# A nanobody against the HTH-type transcriptional regulator Xre

A lone tyrosine is the only aromatic residue in this site on Xre, an HTH-type transcriptional regulator from Eubacteriales. It lies among helical leucines, arginines and a glutamate, next to a loop near the end of the chain.

Target sequence: MFGRRLRLLRELRRLTQEELSERLGVERTRYNKWENGVSEPSLMMLCKIADYFHVSTDYLLGRTNVLNSPGSKN

Starting nanobody: QVQLQESGGGLVQAGGSLRLSCAASGNIFDLNVMGWYRQAPGKEREFVAAIDSDGVTAYADSVKGRFTISRDNAKNTVYLQMNSLKPEDTAVYYCASIFPGYWGQGTQVTVSS

Structure prediction before any mutation:
Amino acid sequence: MFGRRLRLLRELRRLTQEELSERLGVERTRYNKWENGVSEPSLMMLCKIADYFHVSTDYLLGRTNVLNSPGSKN
Amino acid sequence: QVQLQESGGGLVQAGGSLRLSCAASGNIFDLNVMGWYRQAPGKEREFVAAIDSDGVTAYADSVKGRFTISRDNAKNTVYLQMNSLKPEDTAVYYCASIFPGYWGQGTQVTVSS
């Protein structure tokens, strides 16, 4: 679930895996494993991803399908 | 190379419902994420909802619980069911393919109080 939602967010921003992994400060191969469900990011990296996209960790973890945190614009 | 055609817009009273459709045609083989955006007069275009080919969805907070995005892959059509409409939902609604990027021409939705 996390990996598929991460892919959706990346594609909504029109980013390749290489571009997003560079912005997150990780190797593309490690990032690719997250999208494909082979491994999971650390809790600190999960928060960094949520902050980058301006979405809740609840969205990333599949607890909601609403992108923005309560009170956020778009 | 890809054409997106919206339909289903119109005038409706607050509390009402509308269903928008977006038919995709042309070289559609590589399309994945499709979505709806809207633009009210004098405002920037804003995200409403998205769906990918596997049915993963995302919604803007402003439409939570009222709008539902769906797709019919056999018809290459994406839908937006809009319930409990509010005057604040008044806008031109655009269908979009995200990656690669294409836009429809837009369909007007007007919600009267």
């Amino acid at each position: 679930m996390f990996g598929r939602r991460l892919r959706l967010l990346r594609e909504l921003r029109r980013l390749t895996q290489e571009e997003l992994s560079e912005r997150l400060g990780v190797e593309r191969t490690r990032y690719n494993k997250w999208e494909n469900g082979v491994s999971e990011p650390s809790l600190m990296m999960l928060c960094k991803i949520a902050d980058y996209f301006h979405v809740s960790t609840d969205y990333l973890l599949g607890r909601t399908n609403v992108l923005n945190s309560p009170g956020s614009k778009n | 190379q890809v054409q997106l055609q919206e339909s289903g817009g119109g005038l409706v009273q607050a509390g009402g419902s509308l269903r928008l459709s977006c038919a995709a045609s042309g070289n559609i083989f590589d399309l994945n994420v499709m979505g709806w955006y809207r633009q009210a007069p004098g405002k920037e275009r804003e995200f409403v909802a998205a769906i990918d080919s596997d049915g993963v969805t995302a919604y803007a907070d402003s439409v939570k619980g009222r709008f539902t995005i769906s797709r019919d892959n056999a018809k290459n059509t994406v839908y937006l069911q809009m319930n409990s409409l509010k005057p604040e939902d008044t806008a031109v609604y655009y269908c979009a393919s995200i990656f690669p990027g294409y836009w429809g021409q837009g369909t007007q939705v007007t919600v009267s109080s």

Residues are numbered sequentially along each chain, without an antibody numbering scheme. All structures, and the effect of every sequence change, come from computation and have not been measured.

1. The first design makes the replacements V33->N, V56->E and I98->R. In the starting nanobody, V33 of CDR1 rests against target L8, E11 and L12, and V56 of CDR2 against target R4, R5 and L8. I98 of CDR3 touches target L12 and makes a backbone hydrogen bond to R14. Computed binding goes down sharply, and no reliable complex emerges. Putting polar groups against the target's leucines is a likely cause.

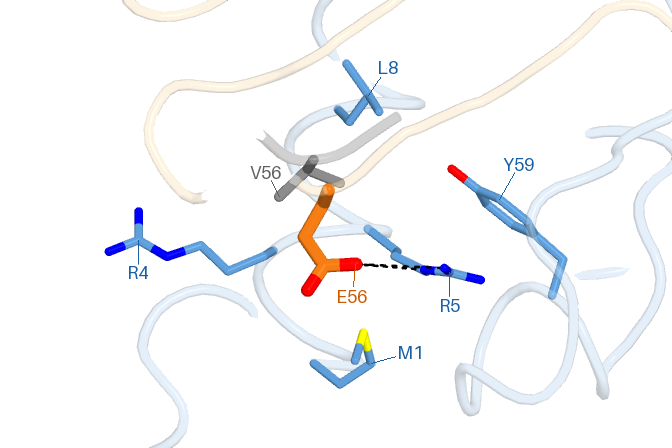
V56->E near target R4, R5 and L8, with the old side chain gray, the new one orange and target residues blue. These views use one predicted model apiece and draw its polar contacts as dashes; only those that persist from model to model count as bonds in the text.

2. S97->T and F99->K alter CDR3, where S97 grazes target R14 and F99 lies against E11 and R14. The design is a poorer predicted binder than the start. T97 has no lasting contact, and K99 only brushes R14, forming no salt bridge with E11. Binder D52 and D54 gain salt bridges to target R7, but these evidently do not compensate.

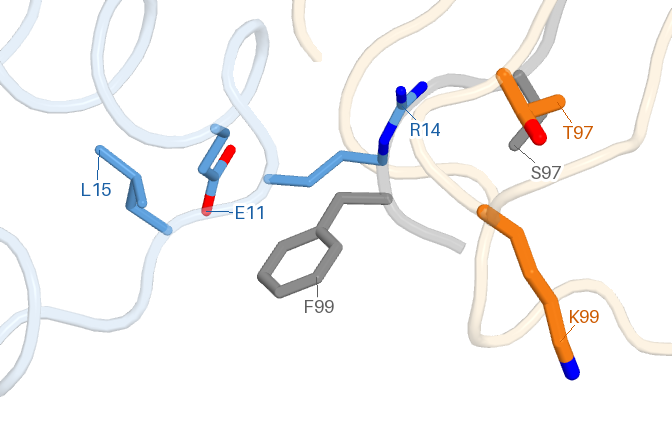
F99->K and S97->T near target E11, R14 and L15.

3. Next come N32->D, A58->L and Y59->H. Binder N32 hydrogen-bonds to target E11, and A58 sits against target Y59 and L67. Binder Y59 pairs its backbone with those of target N65 and L67, and also leans on N65. The result is a much poorer predicted binder with no dependable pose. Leucine may be too large for the alanine's place, though the other replacements could contribute.

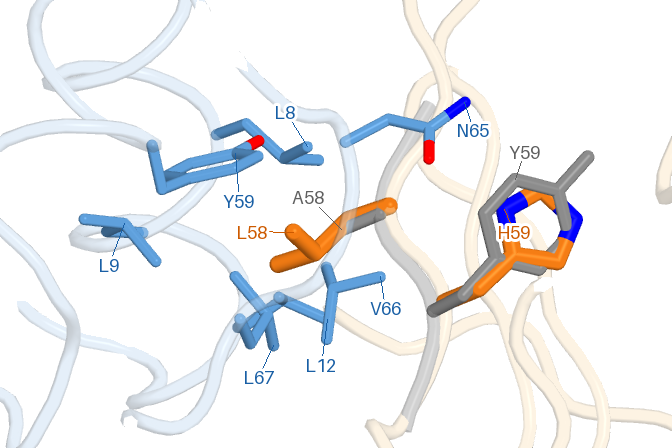
A58->L and Y59->H, laid onto the earlier design's pose, near target Y59, N65 and L67.

4. D52->E, V56->S and Y59->F all fall in CDR2. D52 skims target L8, V56 covers R4, R5 and L8, and binder Y59 runs along the loop at target N65. Computed binding drops steeply, leaving the nanobody's placement uncertain. Serine gives up the valine's nonpolar surface, which may matter, but its effect cannot be separated from the others.

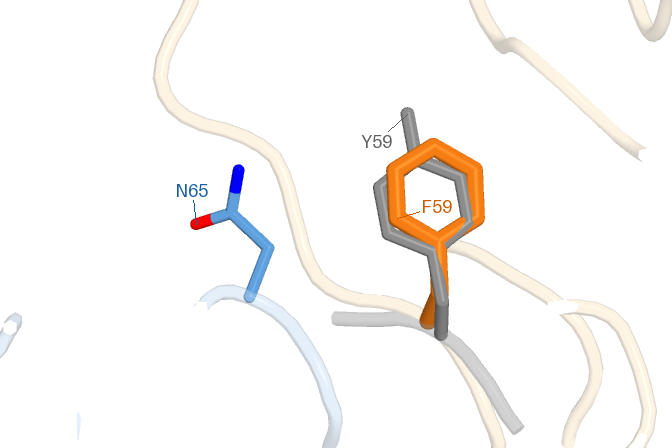
Y59->F beside target N65.

5. This design combines A50->G, V56->H and T57->E. Binder A50 touches target L12, V56 lies on the helix at L8, and T57 makes a backbone hydrogen bond to target Y59. It is a far poorer predicted binder, without a trustworthy pose. Removing a methyl group and exchanging valine for a polar ring plausibly spoil the fit to the leucines. The starting nanobody remains the best design so far.

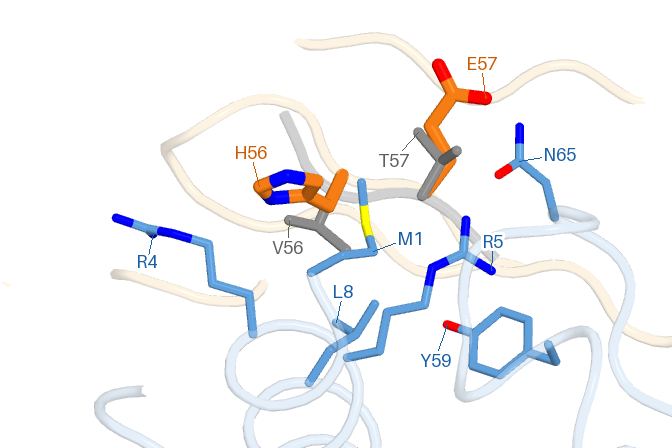
V56->H and T57->E near target R4, R5, L8, Y59 and N65.

6. T57->L replaces the threonine whose backbone bonds to target Y59, and F99->S removes the ring lying on target E11 and R14. Computed binding goes up, and both replacements are carried forward. L57 keeps the backbone bond and adds contact with target N65, while S99 has no steady partner and binder V33 loses touch with L12. The longer side chain at 57 may supply the gain, and the ring at 99 appears dispensable.

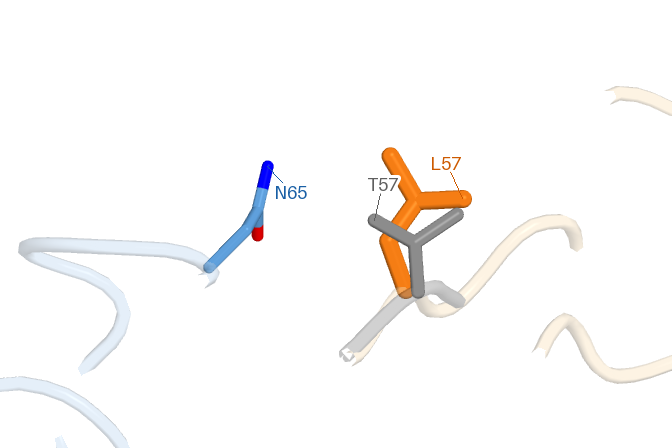
T57->L beside target N65.

7. The replacements are N32->D, L57->I and G101->S. Binder N32 has been hydrogen-bonded to target E11, L57 meets target Y59 and N65, and G101 just reaches R14. This is a better predicted binder and becomes the best design so far. D32 forms a salt bridge with target R7, while I57 and S101 keep their predecessors' contacts. The new charge pair is a plausible reason, and it suggests that N32->D was not the main trouble in design 3.

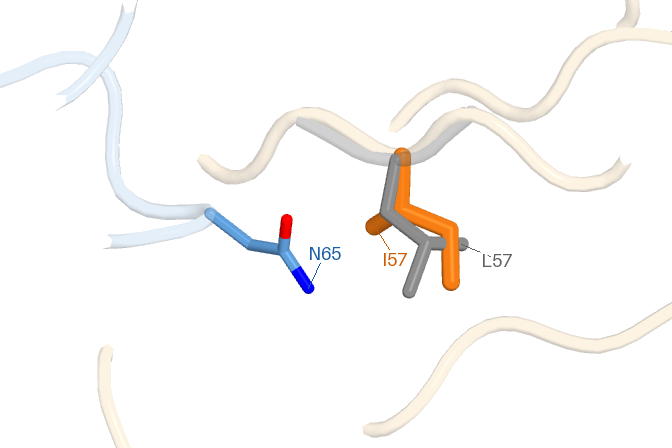
L57->I beside target N65.

8. D32->S removes the acid paired with target R7, and A58->S adds a hydroxyl to the side chain against target Y59 and L67. Computed binding falls a long way, and the model finds no convincing pose. Serine cannot make the salt bridge, and at 58 it probably brings a polar group into nonpolar surroundings. Either could account for the loss.

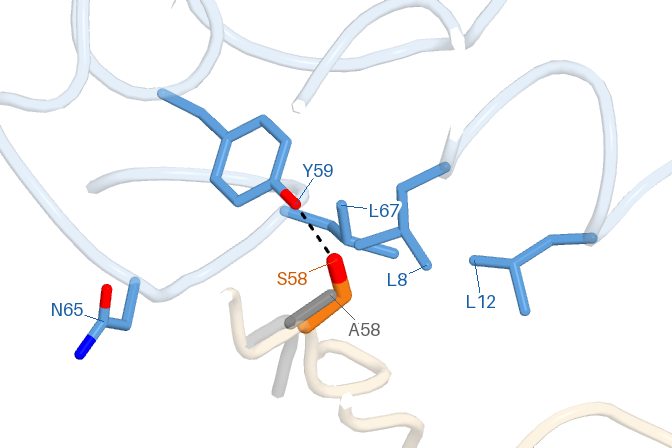
A58->S among target L8, L12, Y59, N65 and L67.

9. A50->F, I57->L and I98->F follow. Binder A50 touches target L12, I57 meets target Y59 and N65, and I98 lies against L12 and R14. A much poorer predicted binder results, with no settled pose. Leucine at 57 served in design 6, so suspicion falls on the phenylalanines, which may crowd the space around L12.

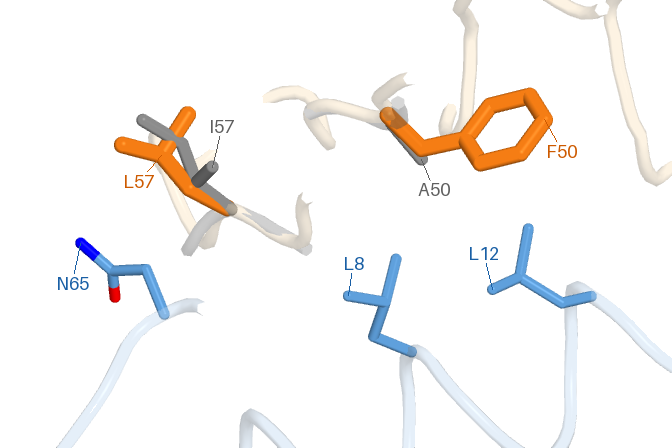
I57->L and A50->F near target L8, L12 and N65.

10. This design carries G55->S, Y59->N and S99->A. Binder G55 has no regular partner, and S99 grazes target E11. Binder Y59 pairs with the target loop's backbone and rests on N65 and V66. Computed binding goes down greatly. N59 keeps the backbone bonds but loses the packing, while S55 and A99 make no steady contact. Binder D32 also comes close to the like-charged target E11. Backbone pairing alone seems insufficient, although that repulsion may share the blame.

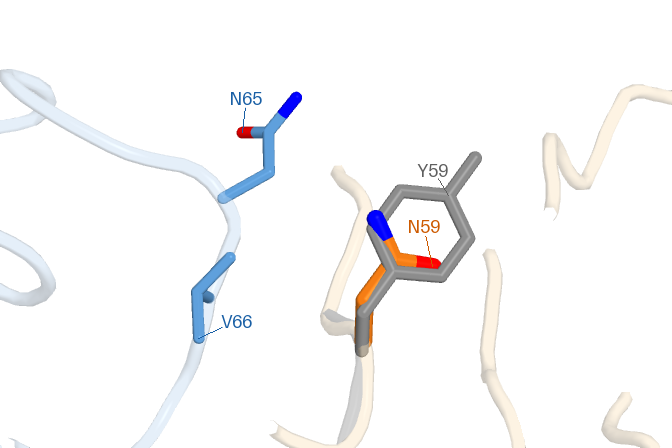
Y59->N beside target N65 and V66.

11. D54->P changes a CDR2 residue that lies against target R4, and S101->Y enlarges a CDR3 residue at the edge of R14. The design is a poorer predicted binder. P54 still touches R4 and Y101 now rests on R14, but binder Y59 loses contact with target V66. Proline may distort CDR2, and it removes a negative charge beside an arginine-rich helix.

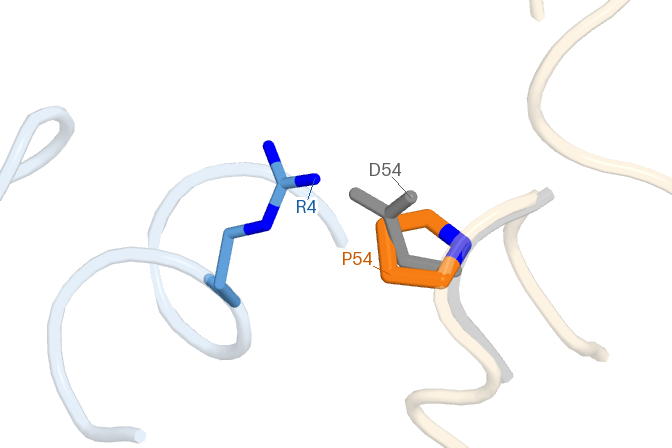
D54->P beside target R4.

12. D32->N, A58->L and S99->G act on the binder's salt bridge to target R7, its contact with target Y59 and L67, and its faint touch on E11. Computed binding goes down by a wide margin. N32 only brushes R7 and E11, and G99 has no stable contact. L58 still meets Y59 and L67, but framework F47 comes off target L12. Asparagine at 32 was tolerated earlier, so a leucine wedging the surfaces apart is a reasonable inference.

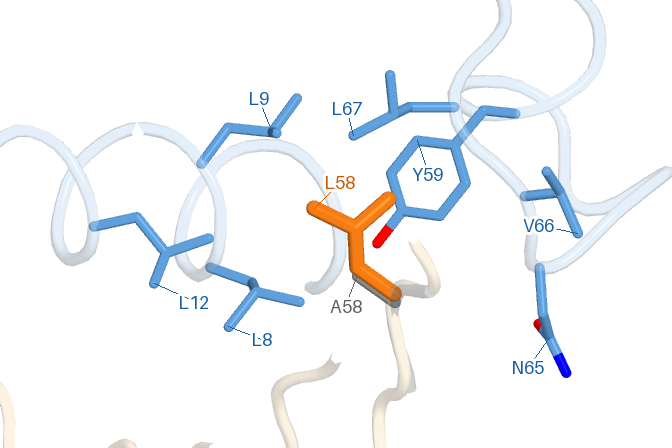
A58->L among target L8, L12, Y59 and L67.

13. I57->F, A58->M and I98->L keep each position nonpolar. Binder I57 meets target Y59 and N65, A58 meets Y59 and L67, and I98 meets L12 and R14. The outcome is a far poorer predicted binder whose pose is unresolved. Nonpolar character is apparently not enough, and size and branching probably matter too.

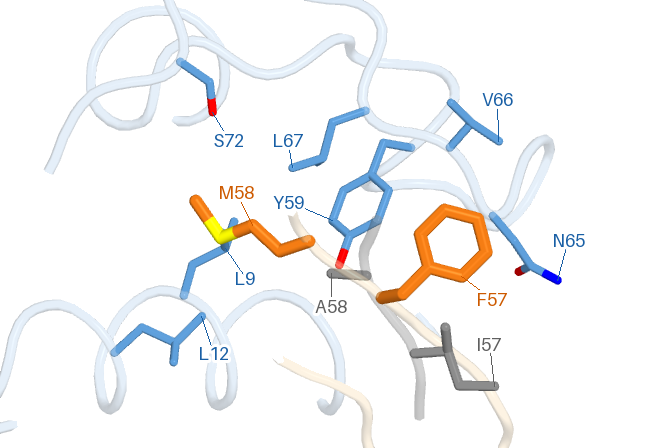
A58->M and I57->F near target L12, Y59, N65 and L67.

14. Here the replacements are D52->N, G55->L and I98->Q. Binder D52 barely reaches target R7, G55 has no fixed partner, and I98 lies on L12 and R14. Computed binding declines sharply. Q98 contacts target E11 and L12 and hydrogen-bonds to R14, N52 skims L8, and L55 finds no partner. Binder D32 nears target E11, and binder Y59 leaves V66. The amide's hydrogen bond apparently cannot offset a disturbed fit.

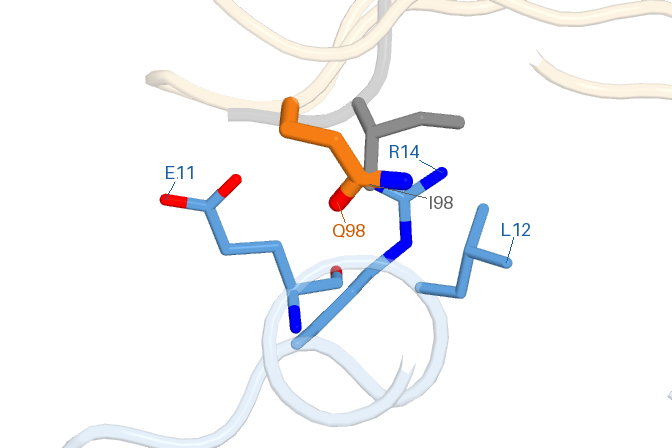
I98->Q near target E11, L12 and R14.

15. V56->M lengthens the side chain on target R4, R5 and L8, and I98->E puts an acid in place of the one on L12 and R14. This is a poorer predicted binder. E98 keeps contact with L12 and forms a salt bridge with R14, but M56 touches target M1 and R4, giving up R5 and L8. Binder D32 again approaches target E11. Lost packing and like-charge repulsion may outweigh the new bridge.

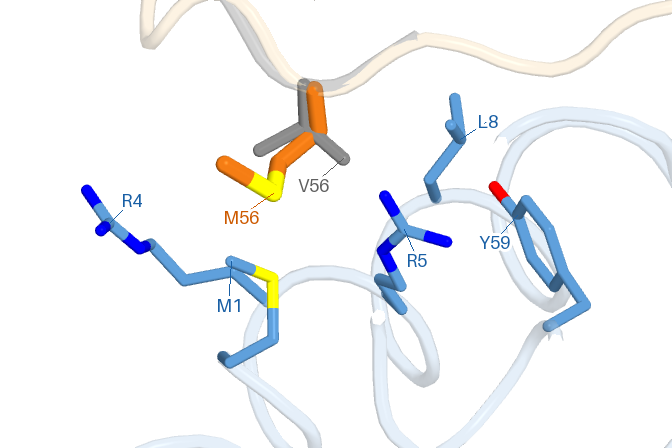
V56->M near target M1, R4, R5 and L8.

16. D30->G, S99->R and P100->R change CDR1 and CDR3. Binder D30 and P100 have no consistent target contact, and S99 grazes E11. Computed binding goes up, making this the best design so far. R99 lies against target E11 and forms a salt bridge with it, while G30 and R100 stay clear. Binder D32 loses its bridge to R7 and D54 its packing on R4, yet D52 and D54 both pair with R7. R99 is the likeliest contributor, making a bridge that lysine did not in design 2, though it was not tested alone.

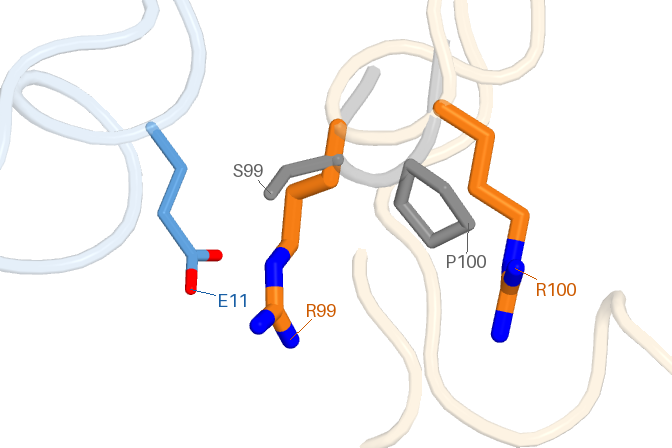
S99->R and P100->R, with target E11.

17. D52->G, I57->M and A58->T alter CDR2. D52 pairs with target R7, I57 meets target Y59 and N65, and A58 sits against Y59 and L67. The design is a much poorer predicted binder and is set aside. G52 cannot form the bridge, and M57 loses the backbone bond and only brushes the target. T58 keeps the alanine's partners and adds L8. Binder S101 gains a hydrogen bond to R14, but binder F47, Y59 and D61 lose contacts with target L67, V66 and N68, respectively. The extra bulk at 58 may push that loop away.

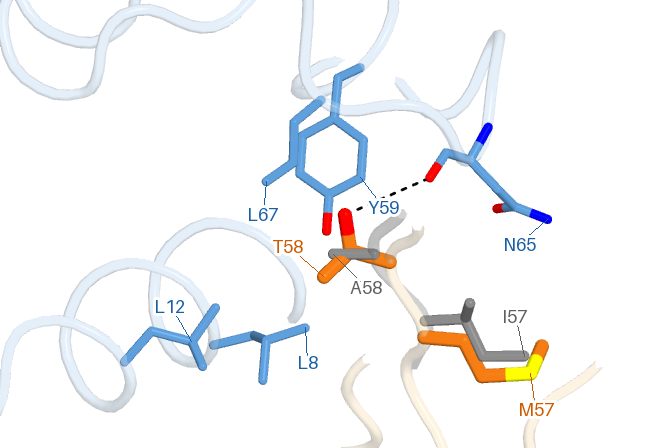
A58->T and I57->M near target L8, Y59, N65 and L67.

Design 16 is the best overall, a far better predicted binder than the start, with a confidently modelled interface. It carries D30->G, N32->D, T57->I, F99->R, P100->R and G101->S.

Final sequence: QVQLQESGGGLVQAGGSLRLSCAASGNIFGLDVMGWYRQAPGKEREFVAAIDSDGVIAYADSVKGRFTISRDNAKNTVYLQMNSLKPEDTAVYYCASIRRSYWGQGTQVTVSS

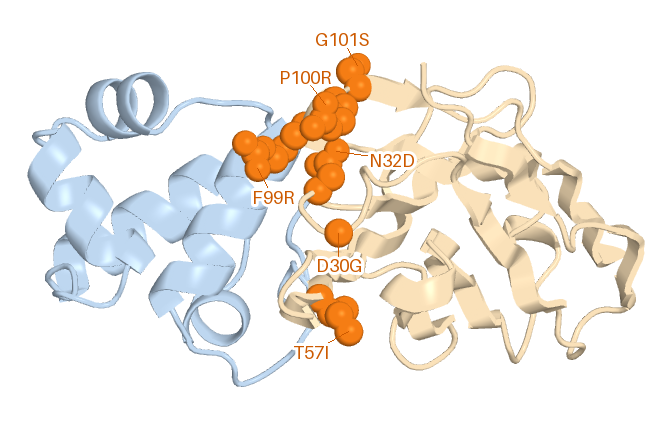
The final complex, with the target pale blue, the binder pale orange and side chains that differ from the start as orange spheres.

The predictions favor a close nonpolar fit over target L8, L12, Y59 and L67, supplied by binder V33, F47, A50, V56, A58 and I98. They favor alanine at 50 and 58, valine at 56 and isoleucine at 98. Every design that changed one of these four fared worse, though always alongside other replacements. Along the target loop from N65 to N68, they favor isoleucine or leucine at binder position 57 and tyrosine at 59, which combines backbone pairing with side-chain packing. Framework D61 and K64 complete that edge.

Around this core, the predictions favor complementary charges: aspartates at binder 52 and 54 for target R7, and arginine at 99 for target E11. They argue against extra bulk at 50 or 58, polar substitutes for the residues covering the leucines, and an acid pressed close to E11. A new salt bridge or hydrogen bond does not appear to repay lost packing in the core.